# An antibody Fv against a 2Fe-2S ferredoxin-type domain

## The starting interface

The starting design was an antibody Fv set against a 2Fe-2S ferredoxin-type domain-containing protein from unclassified Gammaproteobacteria. All structures and outcomes here were computed, and none was tested in the laboratory.

Target: MFGLFKKNKSFTAKLVDHDQEFVVEPGDSLLTGALKAGLPWPKKCQVGSCGTCKCKIIDGKTRAEIDFSYVLSPDELSDGYALACQTSLRSDISVAVNLID

Starting design, numbered sequentially along each chain: VH: EVQLLESGGGLVQPGGSLRLSCAASGFTYYVQYDTWVRQAPGKGLEWVSSISRRSGKTYYADSVKGRFTISRDNSKNTLYLQMNSLRAEDTAVYYCAKELIIYPGLQDPDLWGRGTLVTVSS VL: DIQMTQSPSSLSASVGDRVTITCRASQSVNEELNWYQQKPGKAPKLLIYAADNLGSGVPSRFSGSGSGTDFTLTISSLQPEDFATYYCQQDDSHPWTFGQGTKLEIK

This is the structural model for those sequences.
Amino acid sequence: MFGLFKKNKSFTAKLVDHDQEFVVEPGDSLLTGALKAGLPWPKKCQVGSCGTCKCKIIDGKTRAEIDFSYVLSPDELSDGYALACQTSLRSDISVAVNLID
Amino acid sequence: EVQLLESGGGLVQPGGSLRLSCAASGFTYYVQYDTWVRQAPGKGLEWVSSISRRSGKTYYADSVKGRFTISRDNSKNTLYLQMNSLRAEDTAVYYCAKELIIYPGLQDPDLWGRGTLVTVSS
Amino acid sequence: DIQMTQSPSSLSASVGDRVTITCRASQSVNEELNWYQQKPGKAPKLLIYAADNLGSGVPSRFSGSGSGTDFTLTISSLQPEDFATYYCQQDDSHPWTFGQGTKLEIK
Repeated sequence: MFGLFKKNKSFTAKLVDHDQEFVVEPGDSLLTGALKAGLPWPKKCQVGSCGTCKCKIIDGKTRAEIDFSYVLSPDELSDGYALACQTSLRSDISVAVNLID
Repeated sequence: EVQLLESGGGLVQPGGSLRLSCAASGFTYYVQYDTWVRQAPGKGLEWVSSISRRSGKTYYADSVKGRFTISRDNSKNTLYLQMNSLRAEDTAVYYCAKELIIYPGLQDPDLWGRGTLVTVSS
Repeated sequence: DIQMTQSPSSLSASVGDRVTITCRASQSVNEELNWYQQKPGKAPKLLIYAADNLGSGVPSRFSGSGSGTDFTLTISSLQPEDFATYYCQQDDSHPWTFGQGTKLEIK
């Protein structure tokens, strides 16, 4: 029991196209971290059903919390696309996304 | 089912060159890093080089820096290792491996080939 | 570079025994620690990833534990096919690094 709670670590996500970074706190999805940092990340359903939060993981380690294949094509999955609302970080990462203006 | 197949190994004299290839077949979710790992006869596993799938950033073990070059042809889904200025201590079985995202129930976080033998001897 | 030190370097055990192998990292690797089994002439096979997750098709007698710098692989009831060399490997940061290996011999 107690050893499992030691996974509470923050990670940094770097936006490769925007010269910005933000912290993703323990237990937060990538999307939640971005929204807490005030970033205009595309979102709609926030449960992984619509694909609006789609981003491309460039470097670093992640965990998919659901099966993205219901929303993302095989080519997108192979190219490193992920749904930010259902992605947990396992290291510092770099990511590409088209932020809303 | 994804399979990795290494090729290009063989016997070469010290100072020579070889190019290893690793062809991948089948579907995987995102590959984070493509990697070469080697194992000298009777010895443990030694990481050699990695390349980030998307950014193309490369990493090398100190023992091979300046002599080996990792690269990838995404259109052919093939990983390469160009080995120059080979030395006797480079004699090993060379494995390609891929570091994948963790996706419970759908794929393991890594995938390994069968290896190809490189022998550097006079 | 993160150095990985395994203990013991070799051991002998009987079928049915409980076997424990440890791995220590020179700095924290969080939970990013894998265990591999390698039999002579074969490629390494993933047993455990992210410290405590079983790889596909791995028998439940294998288990992993630990985080940070100290990790353990346990085989709860040793079988004849478990004769192999076992490696820990961190993938928290590049370069990846492997432990020196633990050779398990069956008495």

The heavy chain made most of the contacts. CDR-H1 lay along the target helix bearing P74, L77, S78 and D79, while CDR-H2 met the strand from K56 to D59 and also reached D79. CDR-H3 covered target R63 to F68. Light-chain E32 and D91 formed salt bridges in the basic patch made by target K61 and R90.

Each mutant was compared with its parent, the best design so far, and its changes were kept only if it ranked better.

## The heavy-chain loops around target K56 to T62

Heavy-chain T28N/Y33L ranked worse. In the parent, the backbone of heavy-chain T28 hydrogen-bonded to target S78, and heavy-chain Y33 grazed target D59 and G60. The mutant could not be placed reliably, so its contacts offered no explanation.

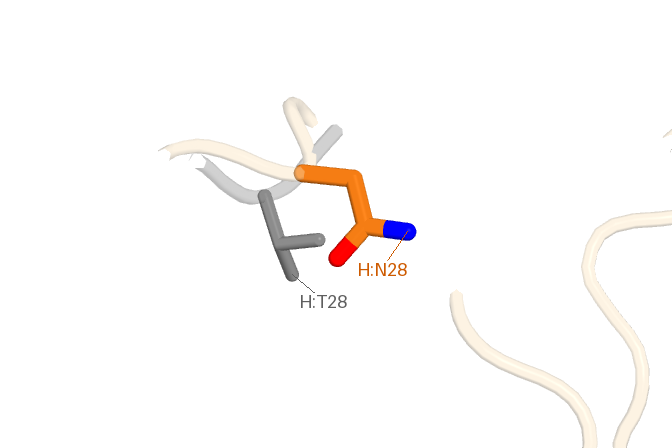
Heavy-chain T28N, with no target residue near enough to draw; close-ups show the old side chain in gray, the new in orange and target residues in blue. The close-ups each come from a single predicted structure, whose polar contacts are dashed; the description keeps to bonds found in a majority of the models.

Heavy-chain R54N/I101N came out far ahead in the prediction and became the parent. Heavy-chain R54 had formed a salt bridge with target D79, but beside the like charge of target K56. The neutral asparagine hydrogen-bonded to the backbone of target I57 and D79, and heavy-chain R53 took over the bridge. Heavy-chain I101 had only brushed target T62, whereas asparagine hydrogen-bonded to it. Relief of repulsion and a better polar match were both plausible causes, and neither was isolated.

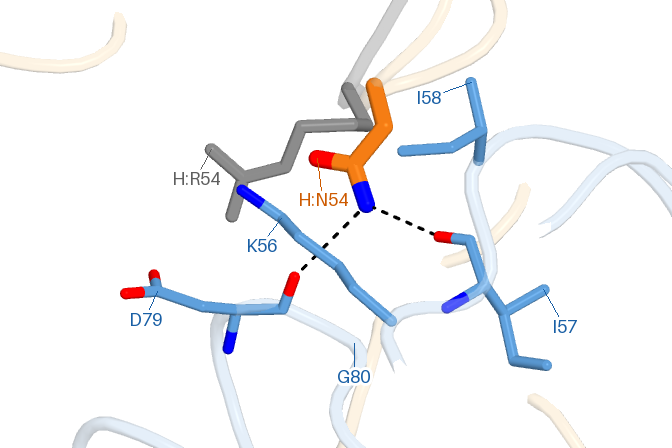
Heavy-chain R54N beside target K56, I57, I58 and D79.

Heavy-chain S55P was predicted to be damaging. The serine had made a backbone-to-backbone hydrogen bond with target I58 and rested against target D59. Proline, which has no amide hydrogen to donate, merely touched target I58. Heavy-chain N54 also lost its bond to target I57, suggesting a disturbance along the loop.

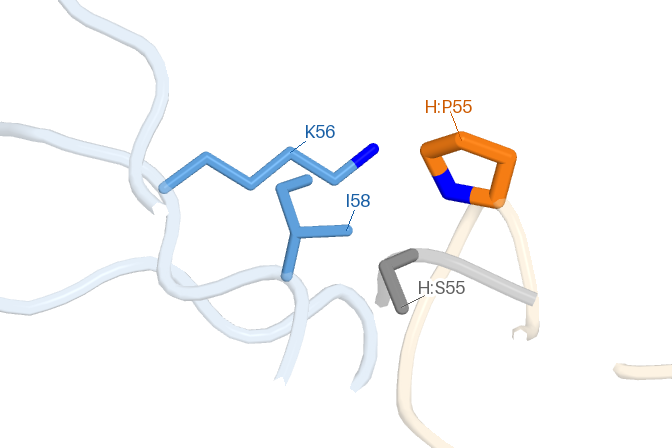
Heavy-chain S55P near target K56 and I58, with the old binder laid onto the new pose.

With heavy-chain R53H/S55T/Y59F/Y103F, predicted affinity fell sharply. Histidine gave up the salt bridge to target D79, threonine lost the backbone bond to target I58, and heavy-chain F59 had no lasting contact. Heavy-chain F103 still lay against target A64, now with I66 and D67. The loosened CDR-H2 was a likely cause, though no single change could be blamed.

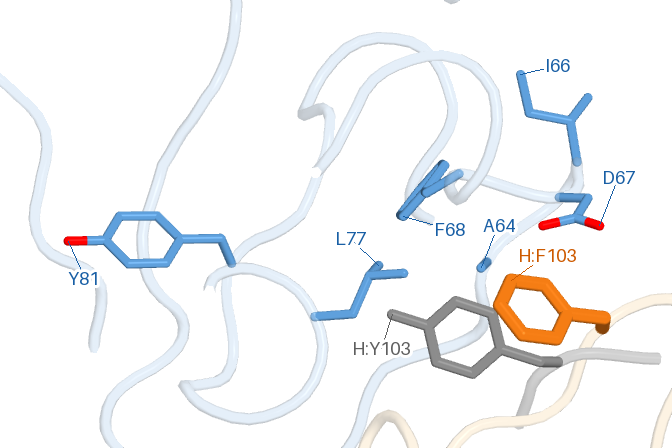
Heavy-chain Y103F among target A64, I66, D67 and F68.

Heavy-chain Q32N ranked worse. The glutamine had only skimmed target I57 and G60, while the shorter asparagine hydrogen-bonded to the backbone of target G60. Light-chain E31 also gained contact with target K7. These added contacts did not explain the decline.

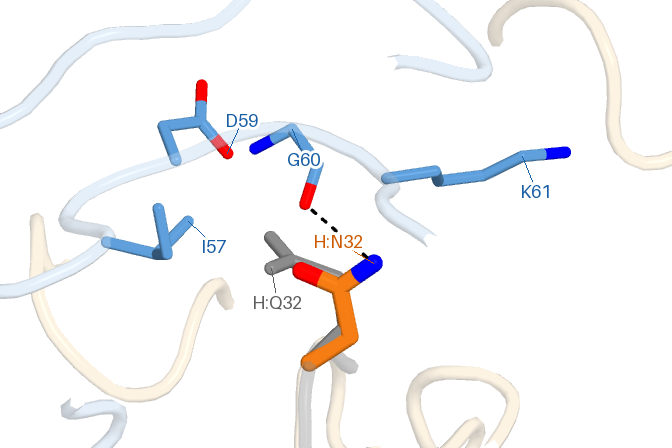
Heavy-chain Q32N near target I57, G60 and K61.

Heavy-chain S55T with light-chain N53P came out far behind in the prediction. Threonine again lost the backbone bond to target I58, and heavy-chain R53 and N54 both let go of target D79. Light-chain N53 had been only in glancing contact with target K6 and R63, and proline made no stable contact. A branched side chain may have fitted poorly against the target strand, although the proline could also have contributed.

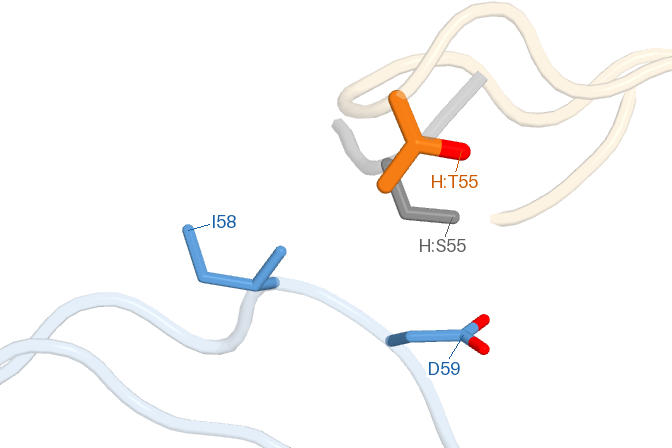
Heavy-chain S55T next to target I58 and D59.

Heavy-chain R53S/N54F/S55M/L106A was predicted to be severely damaging. It replaced the CDR-H2 residues that held target I57, I58 and D79, and shortened the leucine that lay against target D67. No dependable binding arrangement emerged. Putting bulky, nonpolar side chains into a hydrogen-bonded loop may have been part of the cost.

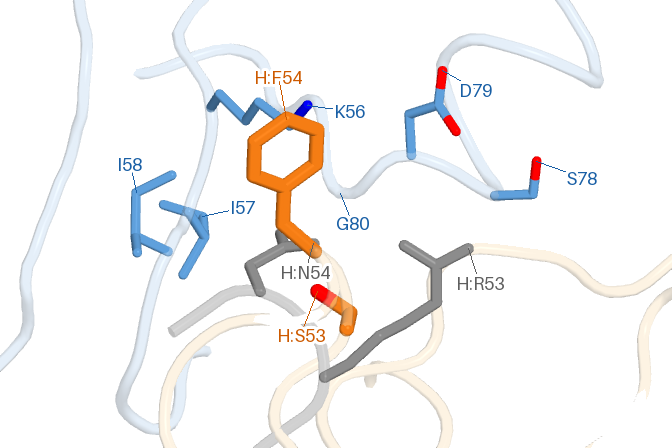
Heavy-chain N54F and R53S near target I57, I58, S78 and D79.

## The target segment from L77 to G80

Heavy-chain Y30S/Y33Q was predicted to be tolerated, ranking about level with the parent, which stayed. Serine gave up the tyrosine's contacts with target I57, D79 and G80 but kept the backbone bond to target L77 and hydrogen-bonded further to that backbone. Heavy-chain Q33 lost the tyrosine's bond to target D59. The Fv shifted, and heavy-chain I102 lost contacts while heavy-chain Q32 bonded to target T62 and heavy-chain S55 to target D59. Gains and losses apparently balanced.

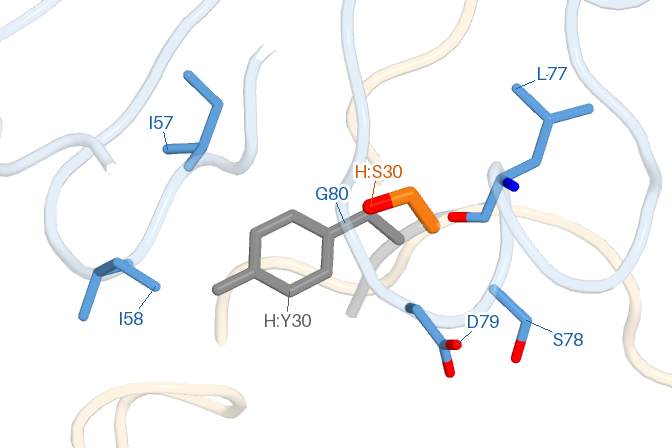
Heavy-chain Y30S beside target I57, L77, D79 and G80.

Heavy-chain R53G was predicted to be advantageous and was carried forward. The salt bridge to target D79 disappeared, and glycine made no regular contact of its own. However, the backbone of heavy-chain T28 bonded to target S78, heavy-chain Q32 bonded to the backbone of target T62, and heavy-chain Y33 traded target D59 for K61. Removing bulk or adding flexibility may have let the loops settle. An exposed salt bridge can be worth little, since both charges must shed water to form it.

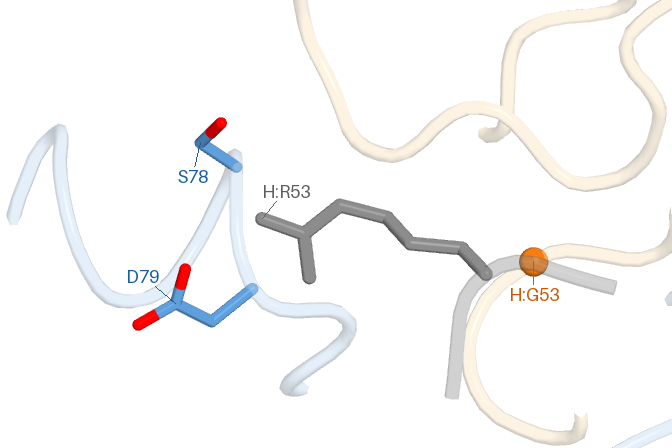
Heavy-chain R53G near target S78 and D79.

## The light-chain edge and CDR-H1

Heavy-chain Y103L with light-chain S28D/N30R/E32L ranked far worse. The tyrosine had spanned target A64 to D67, whereas leucine reached only D67. Light-chain L32 lost the salt bridge to target R90 and met target F11 instead. Light-chain R30 gained target S10, F11 and D92, while light-chain D28 stayed out of contact. The Fv moved, losing contacts with target P74 and S78. The new peripheral contacts apparently could not replace the established ones.

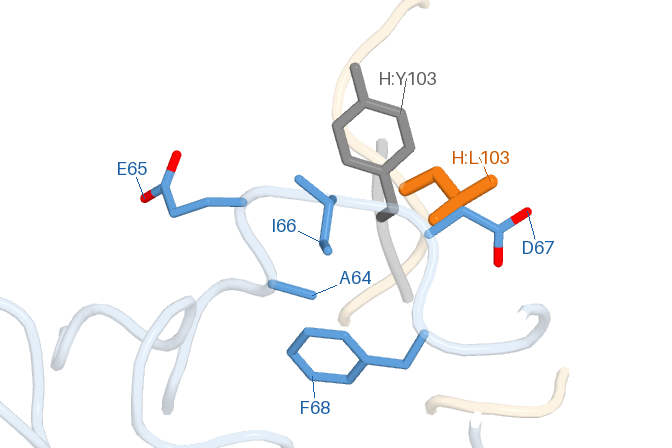
Heavy-chain Y103L along target A64, E65, I66 and D67.

Heavy-chain Y30W with light-chain E32D was expected to hurt greatly. Tryptophan kept the tyrosine's contacts and added target I58 and S78, and aspartate bridged to target K61 as well as R90. Elsewhere, heavy-chain Q32 lost target T62, heavy-chain Y33 lost target K61, and heavy-chain E99 lost its salt bridge to target R90. Local gains may thus have come at the expense of the interface's center.

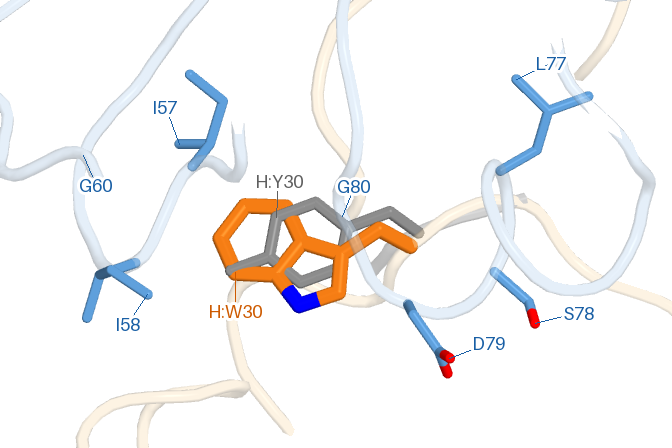
Heavy-chain Y30W among target I57, I58 and L77 to G80.

Heavy-chain Y30P/Y33Q with light-chain S28H/N30S lowered predicted affinity steeply. Proline touched target L77 but lost the backbone bond to it, along with the tyrosine's other contacts. Heavy-chain Q33 left target K61, the new light-chain residues only grazed target K9, and the Fv shifted. Serine had kept the backbone bond in the tolerated mutant that also carried heavy-chain Y33Q. That pointed toward the proline, although the parent and the light chain differed too.

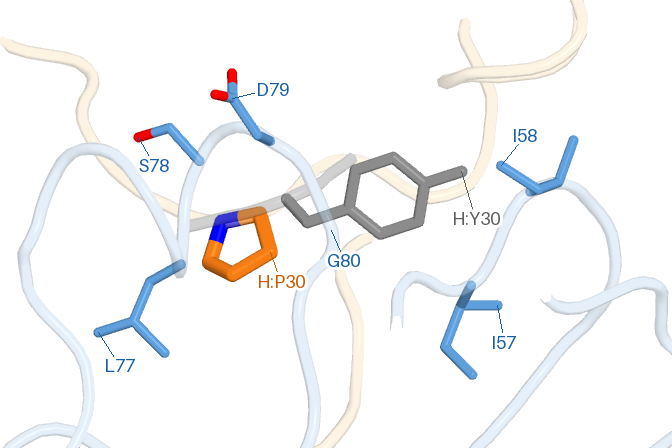
Heavy-chain Y30P near target I57, L77, D79 and G80.

Heavy-chain Y29K ranked far worse. The tyrosine had rested on target L77. Lysine still touched it and added a salt bridge to target D67 and a hydrogen bond to target S69, but heavy-chain T28 lost target S78 and heavy-chain S55 lost its bond to target D59. A flexible, charged chain was probably a poor substitute for a ring against leucine.

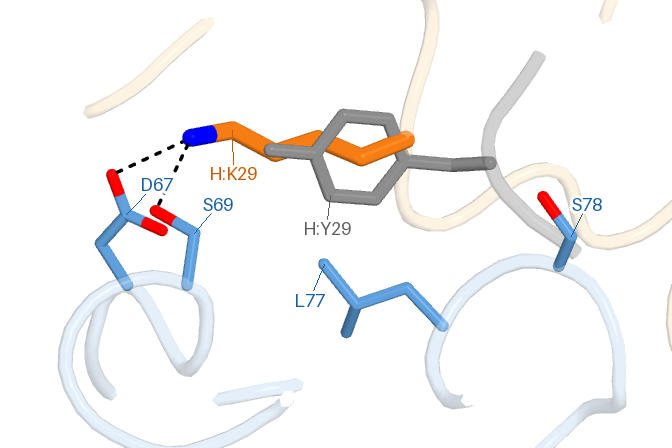
Heavy-chain Y29K between target D67, S69 and L77.

## The target turn at D59 to T62 and the flanking helix

Heavy-chain T28I/S52N/T58I with light-chain N53Y raised predicted affinity and became the parent. Heavy-chain N52 kept the serine's hydrogen bond to target D59 and added one to the backbone of target G60. Heavy-chain I28 preserved the backbone bond to target S78. Heavy-chain position 58 and light-chain position 53 had no persistent target contact before or after. The asparagine's longer reach was the most visible gain, but it was not tested alone.

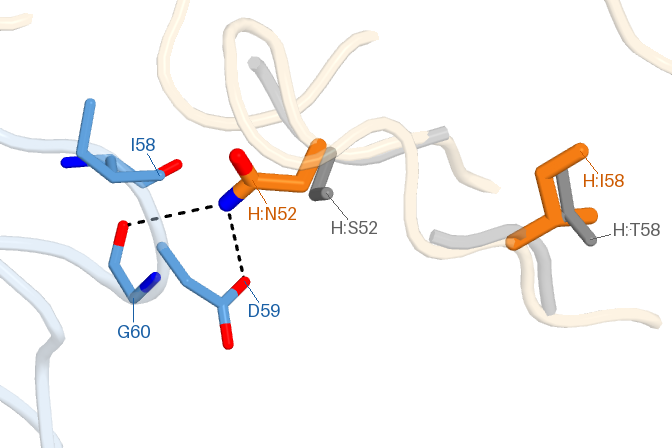
Heavy-chain S52N and T58I, with target I58, D59 and G60.

Heavy-chain Y29W came out behind in the prediction. Tryptophan lay on target L77 as tyrosine had, but heavy-chain F27 lost target P74, heavy-chain I28 lost target S78, and heavy-chain N52 lost target G60. The larger ring may have displaced the loop. Like lysine, it kept the local contact while neighboring ones gave way.

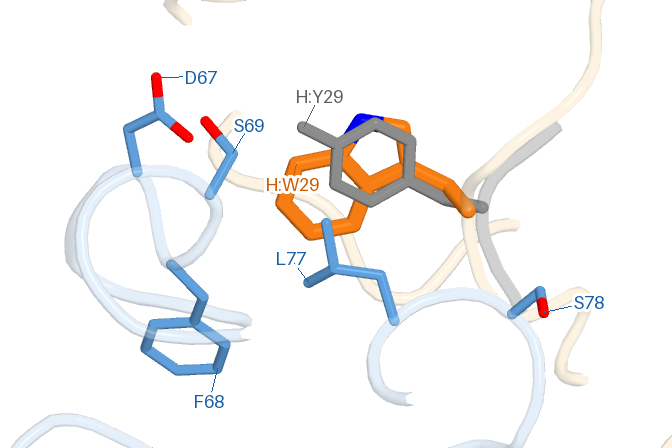
Heavy-chain Y29W near target S69, L77 and S78.

Heavy-chain Q32H was predicted to be strongly damaging. Glutamine had lain against target K61 and hydrogen-bonded to both the side chain and backbone of target T62. Histidine bonded to target D59 and G60 instead, and heavy-chain Y33 and N52 lost their respective contacts with target K61 and G60, despite some gains elsewhere. Asparagine had also bonded to target G60 and ranked worse, so glutamine's length and flexibility probably suited this site.

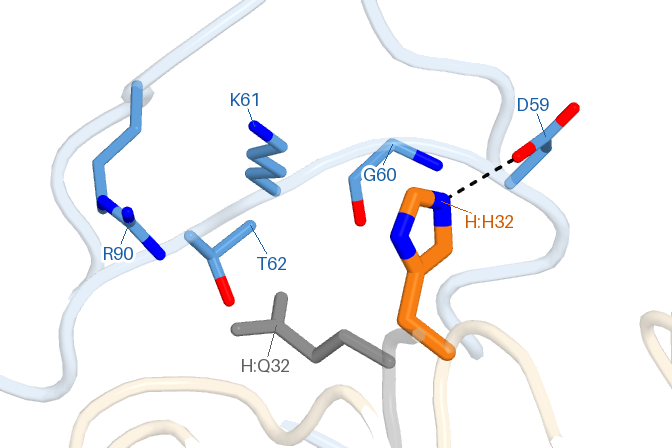
Heavy-chain Q32H among target D59, G60, K61 and T62.

## What the target wants from a binder

The best design carried heavy-chain T28I/S52N/R53G/R54N/T58I/I101N and light-chain N53Y. It ranked far better than the start, and its interface was predicted with confidence.

Final design: VH: EVQLLESGGGLVQPGGSLRLSCAASGFIYYVQYDTWVRQAPGKGLEWVSSINGNSGKIYYADSVKGRFTISRDNSKNTLYLQMNSLRAEDTAVYYCAKELNIYPGLQDPDLWGRGTLVTVSS VL: DIQMTQSPSSLSASVGDRVTITCRASQSVNEELNWYQQKPGKAPKLLIYAADYLGSGVPSRFSGSGSGTDFTLTISSLQPEDFATYYCQQDDSHPWTFGQGTKLEIK

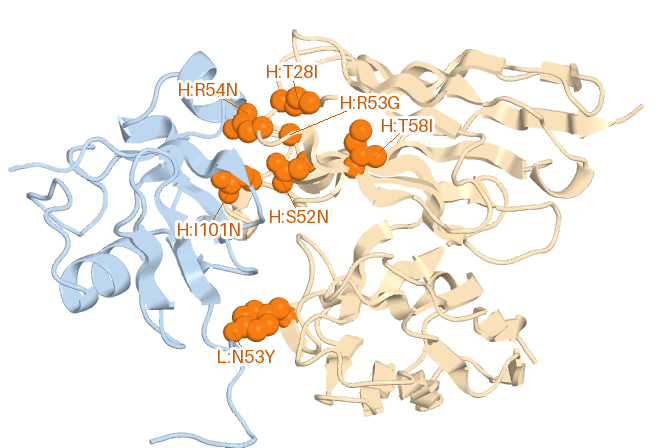
The final complex, with the target pale blue, the binder pale orange and side chains that differ from the start as orange spheres.

The predictions favored compact, neutral, polar side chains along target I57 to G60: asparagine at heavy-chain 52 and 54 and serine at 55, beside glycine at 53. Heavy-chain K57 supplied a salt bridge to target D59. Target T62 was best served by glutamine at heavy-chain 32 and asparagine at 101. Among the retained changes, only heavy-chain R53G was shown to help on its own.

At the target helix, the favored arrangement was phenylalanine at heavy-chain 27, tyrosine at 29, and backbone hydrogen bonds from 28 and 30 to target S78 and L77. The best design also kept heavy-chain Y103 across target A64 to D67, and the acidic heavy-chain E99 and light-chain E32 and D91 around target R90.

The predictions argued against proline where the backbone bonded to the target, at heavy-chain 55 and probably 30, and against lysine or tryptophan at heavy-chain 29 and asparagine or histidine at 32. With less certainty, they disfavored threonine at heavy-chain 55 and a positive charge beside target K56. New contacts often failed to pay when neighboring ones were lost.